# Side-chain changes in a nanobody designed against SigM

The target is the ECF RNA polymerase sigma factor SigM of Mycobacterium tuberculosis.

Target sequence: MPPPIGYCPAVGFGGRHERSNAELLAAHVAGDRYAFDQLFRRHHRQLHRLARLTSRTSEDADDALQDAMLSAHRGAGSFRYDAAVSSWLHRIVVNACLDRLRRAKAHPTAPLEDVYPVADRTAQVETAIAVQRALMRLPVEQRAAVVAVDMQGYSIADTARMLGVAEGTVKSRCARARARLARLLGYLNTGVNIRR

Starting nanobody, numbered sequentially rather than by an antibody scheme: EVQLVESGGGVVQPGGSLRLSCAASGFTFSFYPMSWVRQAPGKGPEWVSSIYVFGGSTLYADSVKGRFTISRDNSKNTLYLQMNSLRPEDTALYYCAKESDDEPGVFDYSSQGTLVTVSS

Backbone model:
Amino acid sequence: MPPPIGYCPAVGFGGRHERSNAELLAAHVAGDRYAFDQLFRRHHRQLHRLARLTSRTSEDADDALQDAMLSAHRGAGSFRYDAAVSSWLHRIVVNACLDRLRRAKAHPTAPLEDVYPVADRTAQVETAIAVQRALMRLPVEQRAAVVAVDMQGYSIADTARMLGVAEGTVKSRCARARARLARLLGYLNTGVNIRR
Amino acid sequence: EVQLVESGGGVVQPGGSLRLSCAASGFTFSFYPMSWVRQAPGKGPEWVSSIYVFGGSTLYADSVKGRFTISRDNSKNTLYLQMNSLRPEDTALYYCAKESDDEPGVFDYSSQGTLVTVSS
């Protein structure tokens, strides 16, 4: 039986007194030394999942997420609150992942080892889980392209620049990804409509 | 499985020093704030120090400021507590704790503890 665990006095309690995402980010900019860690903890599972979708290996995803959150921490004073804070965090994570993919030397694609929970109910399928499973079956180059363009709204030109490839390469990667996702998800159309 | 395994406790004279280590496994160590907590005989747990993920922020209980230094090495998944100028009132069971995924400021796992005894 583990010993009793107290509260850290520098961190607030969850519940009905929780600050919003925007309040936490503003508190961080104003000098609250712990607000950004609270913001990150709230979103870290979703941001980590996004990094894994956009990275070759779990190690690369962890490094990219760390780099992204350091950048967000440092750059929070420049955020203009013209979009949701979560969308801003997602973009910073994807940017860090794409930058790491561009810098990486060519290596054989390694299988990404994801452990999916085994569902108790065989008839229950959530759309988000199904899309994530389908995305993880794509080669990382195709997955990263479709995540950037279709999920995060990057232009073909920006994605090409960030990945260090031709625009035609991005277009072909997205087309292949969409076709594969349509087959894996049972869609008859060519596009994958992934919304926030 | 989350595991936290501490070491470095022992008996030391007043004014002496000790360095505690806490080896972490079963989670992505670099993503979590980590803390040292102590429990003196007959007393409840007392928070000692925390080290945060971003910005390198550290916090200390007033009773240990200037004497104790918390640090971490994310490449080794290891948390440290350097304890200098030890006093008899620092005698306690020291353990490290990991912050919960779901409730900020709440610890969900701790080590079993290492005894630090400060006496002549």
């Amino acid at each position: 039986m583990p010993p009793p665990i107290g509260y850290c006095p520098a961190v607030g309690f969850g519940g009905r007194h929780e600050r919003s995402n925007a309040e936490l980010l503003a508190a961080h900019v104003a000098g609250d030394r712990y607000a950004f860690d609270q913001l990150f903890r709230r979103h870290h599972r979703q941001l980590h999942r996004l990094a894994r979708l956009t990275s070759r290996t779990s190690e690369d995803a962890d490094d990219a997420l760390q780099d992204a959150m350091l950048s967000a921490h440092r750059g929070a004073g420049s955020f203009r609150y013209d979009a949701a804070v979560s969308s801003w965090l997602h973009r910073i994570v994807v940017n860090a992942c794409l930058d790491r993919l561009r810098r990486a030397k060519a290596h054989p694609t390694a299988p990404l080892e994801d452990v999916y929970p085994v569902a108790d109910r065989t008839a229950q399928v959530e759309t988000a889980i199904a899309v994530q499973r389908a995305l993880m079956r794509l080669p990382v180059e195709q997955r990263a392209a479709v995540v950037a363009v279709d999920m995060q709204g990057y232009s073909i030109a920006d994605t090409a620049r960030m990945l260090g490839v031709a625009e035609g390469t991005v277009k072909s990667r997205c087309a292949r990804a969409r076709a594969r996702l349509a087959r894996l998800l049972g869609y008859l159309n060519t596009g994958v409509n992934i919304r926030r | 499985e989350v595991q936290l395994v501490e070491s470095g406790g022992g008996v030391v004279q007043p004014g002496g020093s000790l360095r505690l280590s806490c080896a972490a496994s079963g989670f992505t160590f670099s993503f979590y704030p980590m803390s040292w907590v102590r429990q003196a005989p007959g007393k409840g747990p007392e928070w000692v120090s925390s080290i945060y993920v971003f910005g390198g922020s550290t916090l200390y209980a007033d009773s240990v400021k200037g004497r104790f230094t918390i640090s971490r090495d994310n490449s080794k998944n290891t948390l440290y507590l350097q304890m200098n100028s030890l006093r008899p009132e620092d005698t306690a069971l020291y353990y490290c704790a990991k912050e919960s995924d779901d409730e900020p400021g709440v610890f969900d796992y701790s080590s079993q503890g290492t005894l630090v005894t400060v006496s002549s």

All structures and changes in binding described here are computed predictions, not measurements.

(1) According to the prediction, the Tyr52His/Val53Asn/Asp108Leu variant binds far worse than the starting design, which remains the running best. Originally, binder Tyr52 rests against target Val11, Tyr34 and Asp37, the Val53 backbone hydrogen-bonds to that same aspartate, and binder Asp108 has no consistent partner. The variant cannot be placed reliably on SigM. Making positions 52 and 53 more polar may disturb their packing, but no mutation is tested alone.

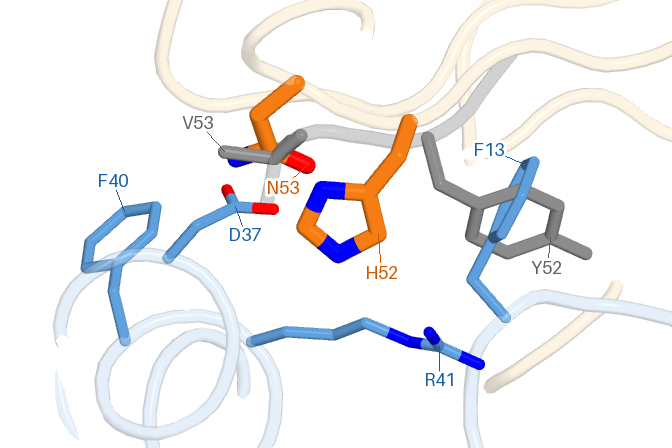
Tyr52His/Val53Asn with the old binder overlaid on the new pose, showing old side chains in gray, new ones in orange, and target Phe13, Asp37, Phe40 and Arg41 in blue. In every panel, a dashed line is a polar contact in that particular model; the description keeps to bonds found in a majority of the models.

(2) The predicted grip of the Phe31Asp/Phe107Met variant on the target loosens sharply. In the running best, binder Phe31 lies against target Phe40, Asp62 and Leu65, while binder Phe107 meets Ile5, Gly6 and Cys8 in the target's N-terminal loop. No dependable arrangement emerges for the variant. Aspartate would bring a negative charge toward target Asp62 and leave nonpolar surface uncovered, a plausible cost that cannot be separated from that of the methionine.

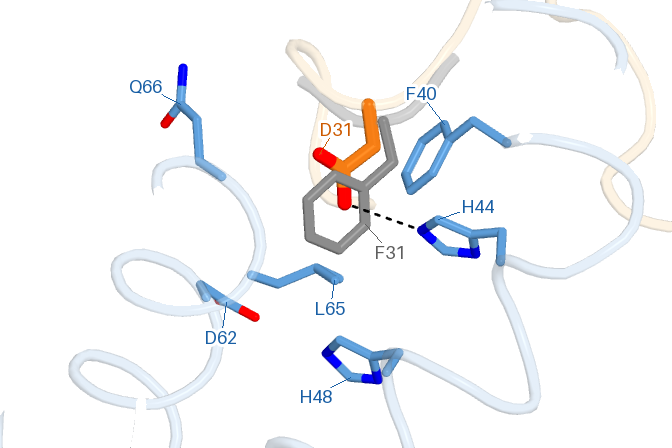
Phe31Asp with target Phe40, His44, Asp62 and Leu65.

(3) Variant Pro33Glu/Ser50Leu behaves in the model as a compromised binder. Beforehand, binder Pro33 sits against target Arg41 and binder Ser50 only grazes target Cys8. Glutamate could in principle pair with the arginine, whereas leucine might crowd a site that holds a small serine. The variant's position is too uncertain to confirm either idea, and the starting design stands.

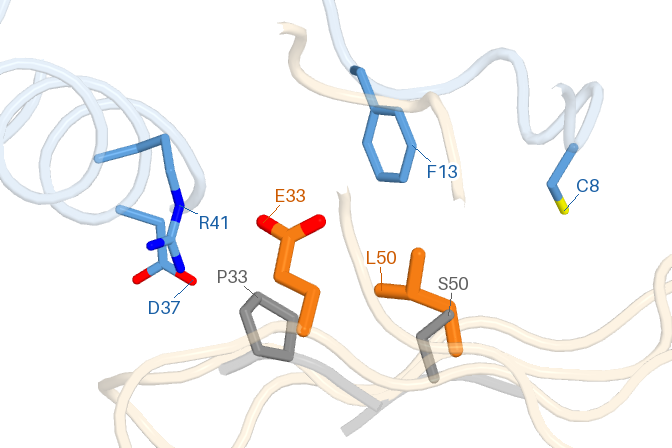
Pro33Glu/Ser50Leu with target Cys8, Phe13, Asp37 and Arg41.

(4) Tyr52Leu/Pro104Ser pushes predicted binding upward. Binder Leu52 keeps the packing against target Tyr34 and Asp37 but gives up Val11, and Ser104, like the proline before it, only skims the target's N-terminal region. Elsewhere, binder Glu103 gains a salt bridge to target Arg42, while binder Asp102 loses its bridge to target Arg45 and binder Phe107 leaves target Ile5. Removing the rigid proline may let neighboring Glu103 reach its partner, although the leucine could also contribute. Both mutations are carried forward.

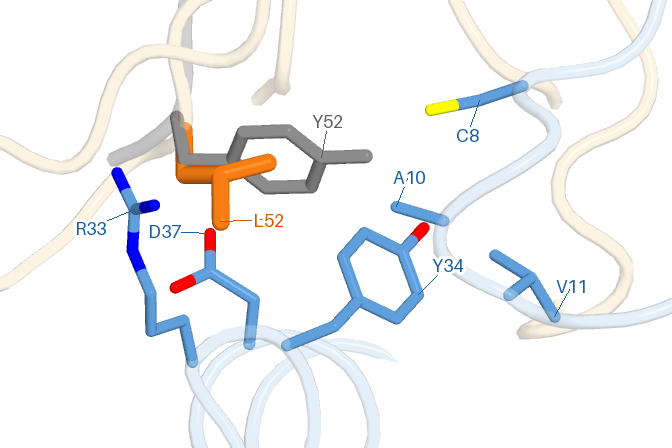
Tyr52Leu with target Val11, Arg33, Tyr34 and Asp37.

(5) The Asp101Glu/Asp102Glu variant is predicted to bind worse than the running best. The binder's aspartates scarcely reach the target, whereas the longer glutamates each form a salt bridge with target Arg45, and Glu101 also leans on target His44. Binder Pro33 and Trp47 gain packing too. However, binder Phe31 loses target Phe40 and Leu65, and binder Tyr32 loses target Arg41. The exposed charge pairs perhaps fail to repay the lost aromatic packing, and the variant is set aside.

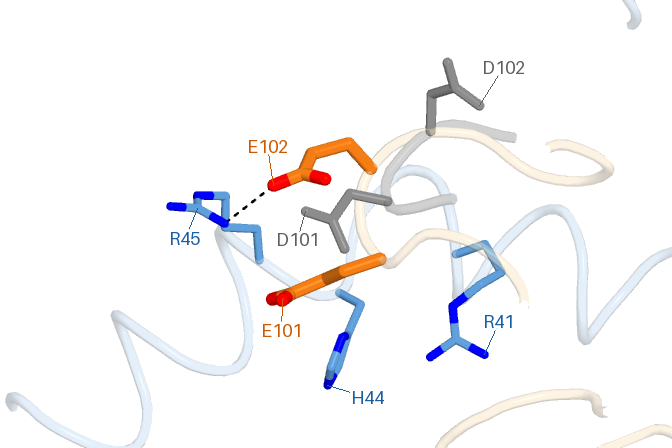
Asp101Glu/Asp102Glu with target Arg41, His44 and Arg45.

(6) The modelled grip of the Leu52Tyr/Ser57Thr/Ser104Tyr variant loosens greatly. In the running best, Leu52 contacts target Tyr34 and Asp37, and the serines make only glancing contact, Ser57 with target Arg33 and Ser104 with target Tyr7 and Val11. Every replacement adds bulk, so crowding is possible, but there is no trustworthy complex to inspect. Tyr52 was accommodated in the starting design, which suggests that the other mutations or the combination matter.

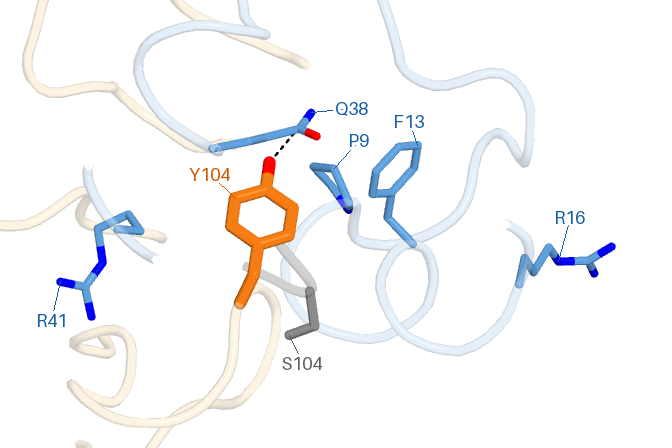
Ser104Tyr with target Pro9, Phe13, Arg16, Gln38 and Arg41.

(7) Variant Glu103Asp/Ser104Tyr behaves as a weaker binder in the prediction. Binder Glu103 had lain along target Gln38, Arg41 and Arg42, with a salt bridge to the last; the shorter Asp103 merely brushes target His17. Binder Tyr104 engages much more surface than serine did, including hydrogen bonds to the backbone of target Gly15, Arg16 and His17. These additions apparently do not offset the loss of glutamate's reach, and neither mutation is kept.

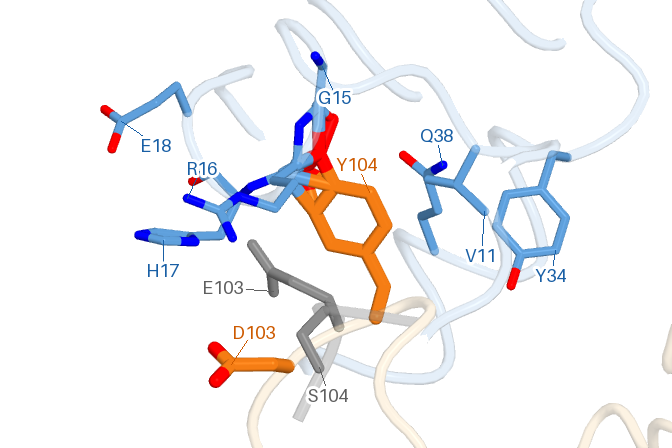
Glu103Asp/Ser104Tyr with target Val11, Gly15, Arg16, His17 and Gln38.

(8) Overall, Pro33Glu/Glu99Ile/Asp101Gln moves computed binding upward. Binder Glu33 forms a salt bridge with target Arg41, though it sits near the like charge of target Asp37. At binder position 99, isoleucine trades a hydrogen bond to target Tyr34 for packing against Cys8 and Arg41. Binder Gln101 settles against target His44 and Arg45, where aspartate made little contact. The added packing and charge pairing seem to outweigh the contacts that binder Phe31 and Tyr32 lose with target Arg41. All three mutations enter the running best.

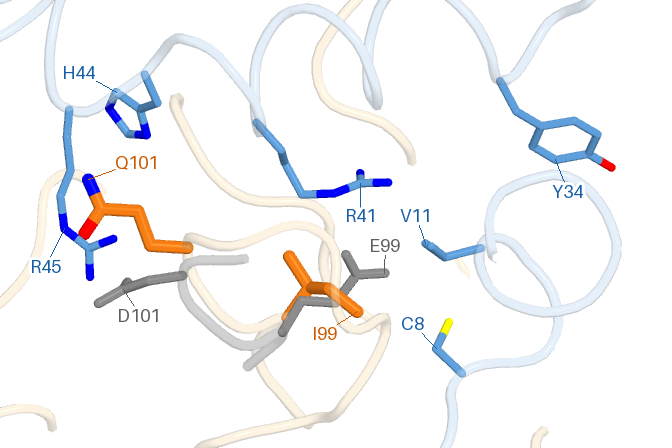
Glu99Ile/Asp101Gln with target Cys8, Tyr34, Arg41, His44 and Arg45.

(9) According to the model, the Val53Arg/Thr58Trp variant binds far worse than the running best. Both original residues hydrogen-bond through their backbones, binder Val53 to target Asp37 and binder Thr58 to target Arg33. Such bonds still depend on local shape, which much larger side chains could distort, and the new arginine might also be repelled by target Arg41. Without a reliable placement, these explanations remain conjecture.

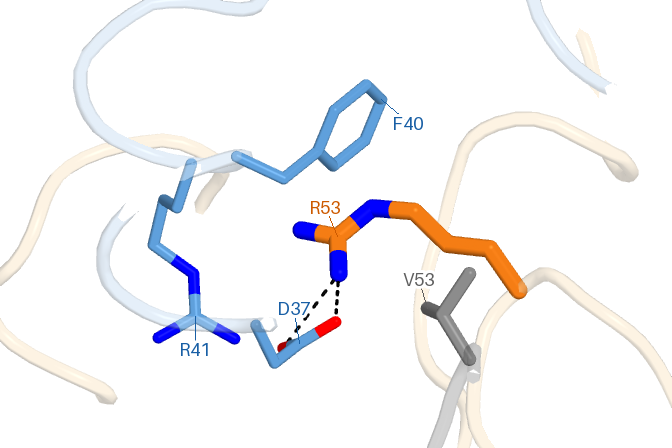
Val53Arg with target Asp37, Phe40 and Arg41.

(10) The grip of the Phe31Tyr/Ser50Val/Glu103Gln variant is expected to slacken severely. Binder Phe31 had fitted among target Phe40, His44, Asp62, Leu65 and Gln66, Ser50 was peripheral, and Glu103 paired with target Arg42. The variant adopts no convincing binding mode. A tyrosine hydroxyl may be hard to bury, and glutamine keeps glutamate's length but lacks the charge for a salt bridge. Neither effect is isolated, and the running best is unchanged.

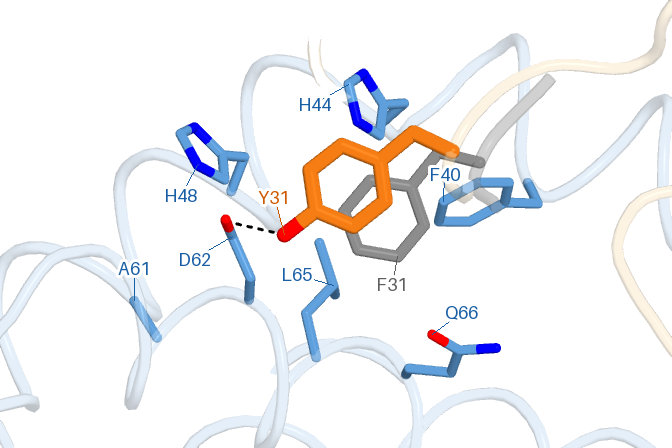
Phe31Tyr with target Phe40, His44, Asp62, Leu65 and Gln66.

(11) Variant Glu33Ala/Ser57Asn/Gln101Glu behaves computationally as an improved binder. Binder Ala33 gives up the salt bridge to target Arg41 but also removes the charge beside target Asp37. Binder Asn57 keeps serine's packing against target Arg33 and adds a hydrogen bond to its backbone. Binder Glu101 exchanges packing against target His44 and Arg45 for a hydrogen bond to the histidine. Binder Phe31 and Tyr32 recover their contacts with target Arg41, although the nanobody framework loses packing against target Ile5. Relieved repulsion and new hydrogen bonds may share the credit, and this variant becomes the running best.

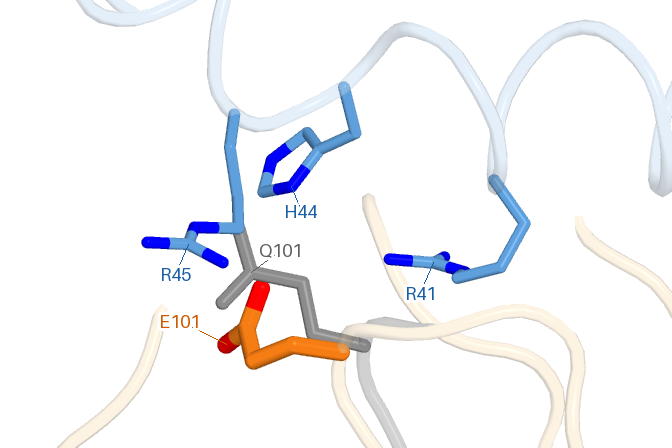
Gln101Glu with target Arg41, His44 and Arg45.

(12) Leu52His/Ser104Asn drives predicted binding steeply downward. Binder Leu52 had rested on target Tyr34 and Asp37, with Ser104 just touching target Gly12 and Gly15; the new contacts cannot be assigned with confidence. As in variant 1, histidine at position 52 accompanies a large loss. A polar imidazole may suit this site poorly, though other mutations are present in both cases.

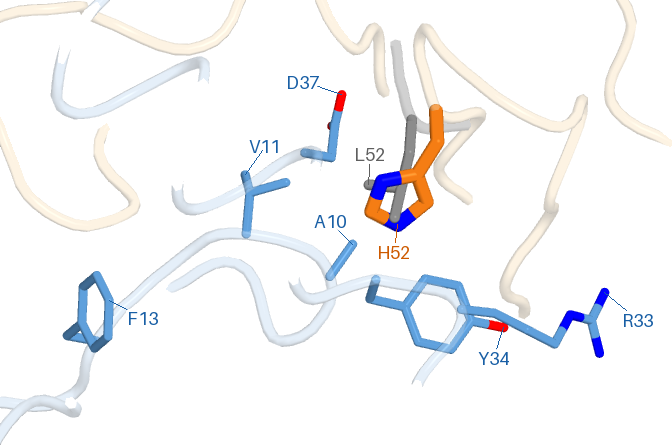
Leu52His with target Val11, Arg33, Tyr34 and Asp37.

(13) The Thr28Ile/Asp102Glu/Ser104Glu variant is computed to bind much worse than the running best. Binder Thr28 had hydrogen-bonded to target Asp62, which an isoleucine side chain cannot do. Binder Asp102 and Ser104 had only marginal contacts, and Glu104 adds charge to an already acidic loop. The missing hydroxyl or the extra charge could be responsible, but the variant's location on the target is too doubtful to decide.

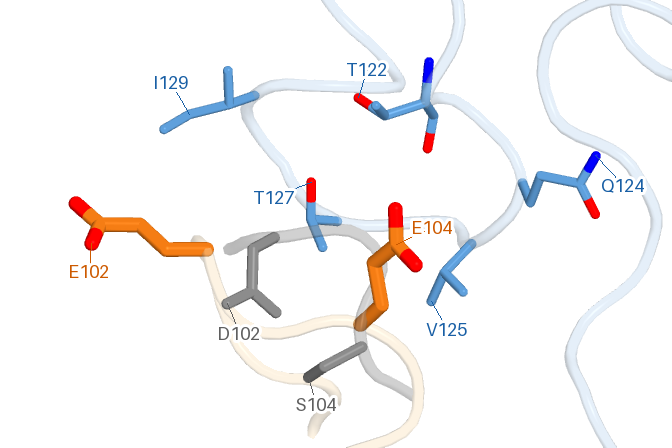
Asp102Glu/Ser104Glu with the old binder overlaid on the new pose, alongside target Thr122, Gln124, Val125, Thr127 and Ile129.

(14) The predicted hold of the Leu52Gly/Asp102Gly/Glu103Gly variant weakens drastically. Glycine strips away the side chain that binder Leu52 sets against target Tyr34 and Asp37, and the one that binder Glu103 extends to target His17, Gln38, Arg41 and Arg42. Binder Asp102 has little contact to lose. No well-defined complex results, plausibly because lost interactions are compounded by more flexible loops.

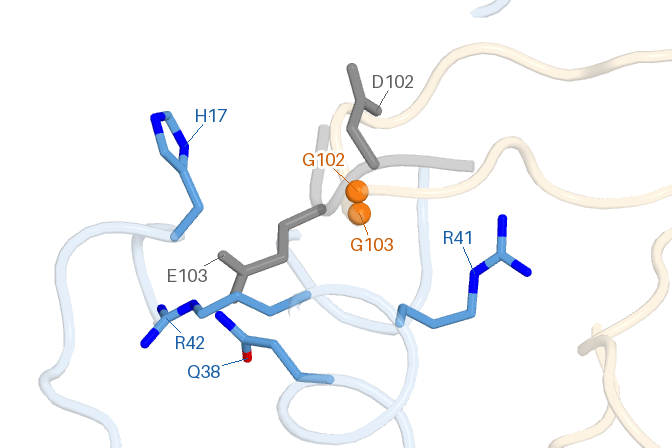
Asp102Gly/Glu103Gly with target His17, Gln38, Arg41 and Arg42.

(15) Variant Thr28His/Phe54Leu/Ile99Trp is modelled as a severely compromised binder. In the running best, Phe54 nestles among target Phe36, Asp37, Phe40, Met69 and His73, Thr28 hydrogen-bonds to target Asp62, and Ile99 meets target Val11. Leucine may underfill the aromatic site, tryptophan may be too large, and histidine may not reproduce threonine's bonding geometry. The variant has no secure pose from which to distinguish these possibilities.

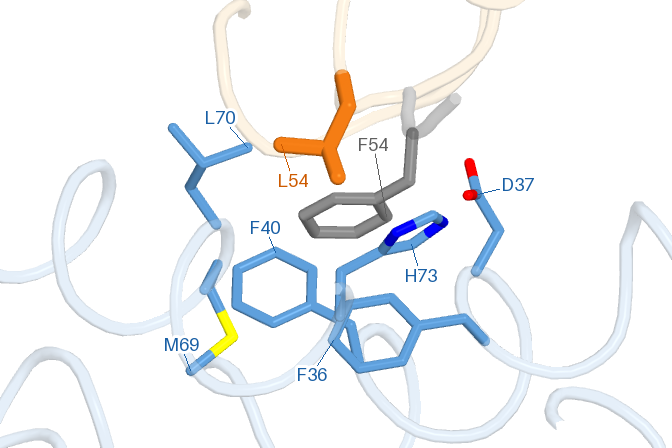
Phe54Leu with target Phe36, Phe40, Met69, Leu70 and His73.

(16) In essence, Glu103Tyr/Phe107Gln pushes predicted binding far downward. Binder Tyr103 still lies along target Gln38, Arg41 and Arg42 and hydrogen-bonds to their backbone, but the salt bridge is gone. Binder Gln107 replaces phenylalanine's contact with target Cys8 by packing against Ile5 and bonding to the Gly6 backbone. Despite some new packing elsewhere, binder Thr28 and Phe54 lose their hydrogen bonds to target Asp62 and Asp37, respectively. The loss is consistent with a need for glutamate at position 103, although removing Phe107 may also contribute.

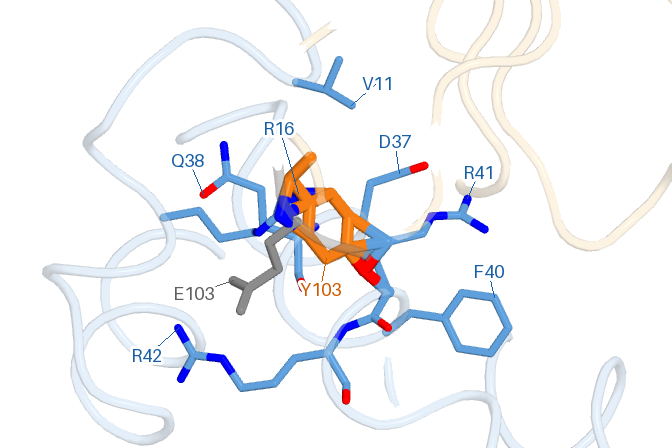
Glu103Tyr with target Val11, Arg16, Gln38, Arg41 and Arg42.

The best design overall is variant 11, which has a confidently modelled interface and is predicted to bind far better than the start. Its net mutations are Pro33Ala/Tyr52Leu/Ser57Asn/Glu99Ile/Asp101Glu/Pro104Ser.

Final sequence: EVQLVESGGGVVQPGGSLRLSCAASGFTFSFYAMSWVRQAPGKGPEWVSSILVFGGNTLYADSVKGRFTISRDNSKNTLYLQMNSLRPEDTALYYCAKISEDESGVFDYSSQGTLVTVSS

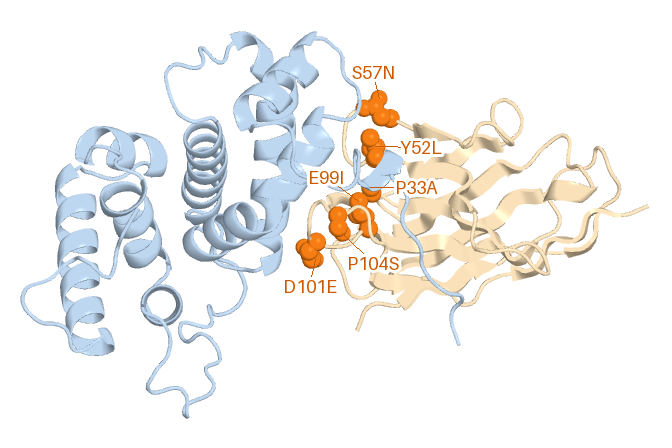
The whole final complex, with the target in pale blue, the binder in pale orange and side chains that differ from the start as orange spheres.

The predictions favor a binder that covers SigM's helical surface with nonpolar side chains: Phe31 against target Phe40 and Leu65, Phe54 among target Phe36, Phe40, Met69 and His73, and Leu52 against target Tyr34. Binder Leu59, Tyr95, Ile99 and Phe107 extend this packing along the target's N-terminal segment.

Around that core, they favor polar groups of suitable reach. Binder Glu103 has the length and charge to pair with target Arg42, and every variant replacing it fares worse. Binder Thr28, Asn57 and Glu101 hydrogen-bond to target Asp62, the Arg33 backbone and His44, respectively, while small, uncharged residues suffice at binder positions 33 and 104.

The predictions disfavor variants that replace binder Phe31, Phe54 or Phe107, put histidine or glycine at 52, lengthen Asp102 or enlarge Ser104. Because every mutation comes in combination, each positional preference is an inference. More broadly, they favor preserving the aromatic packing and the salt bridge to target Arg42 over gaining new contacts at their expense.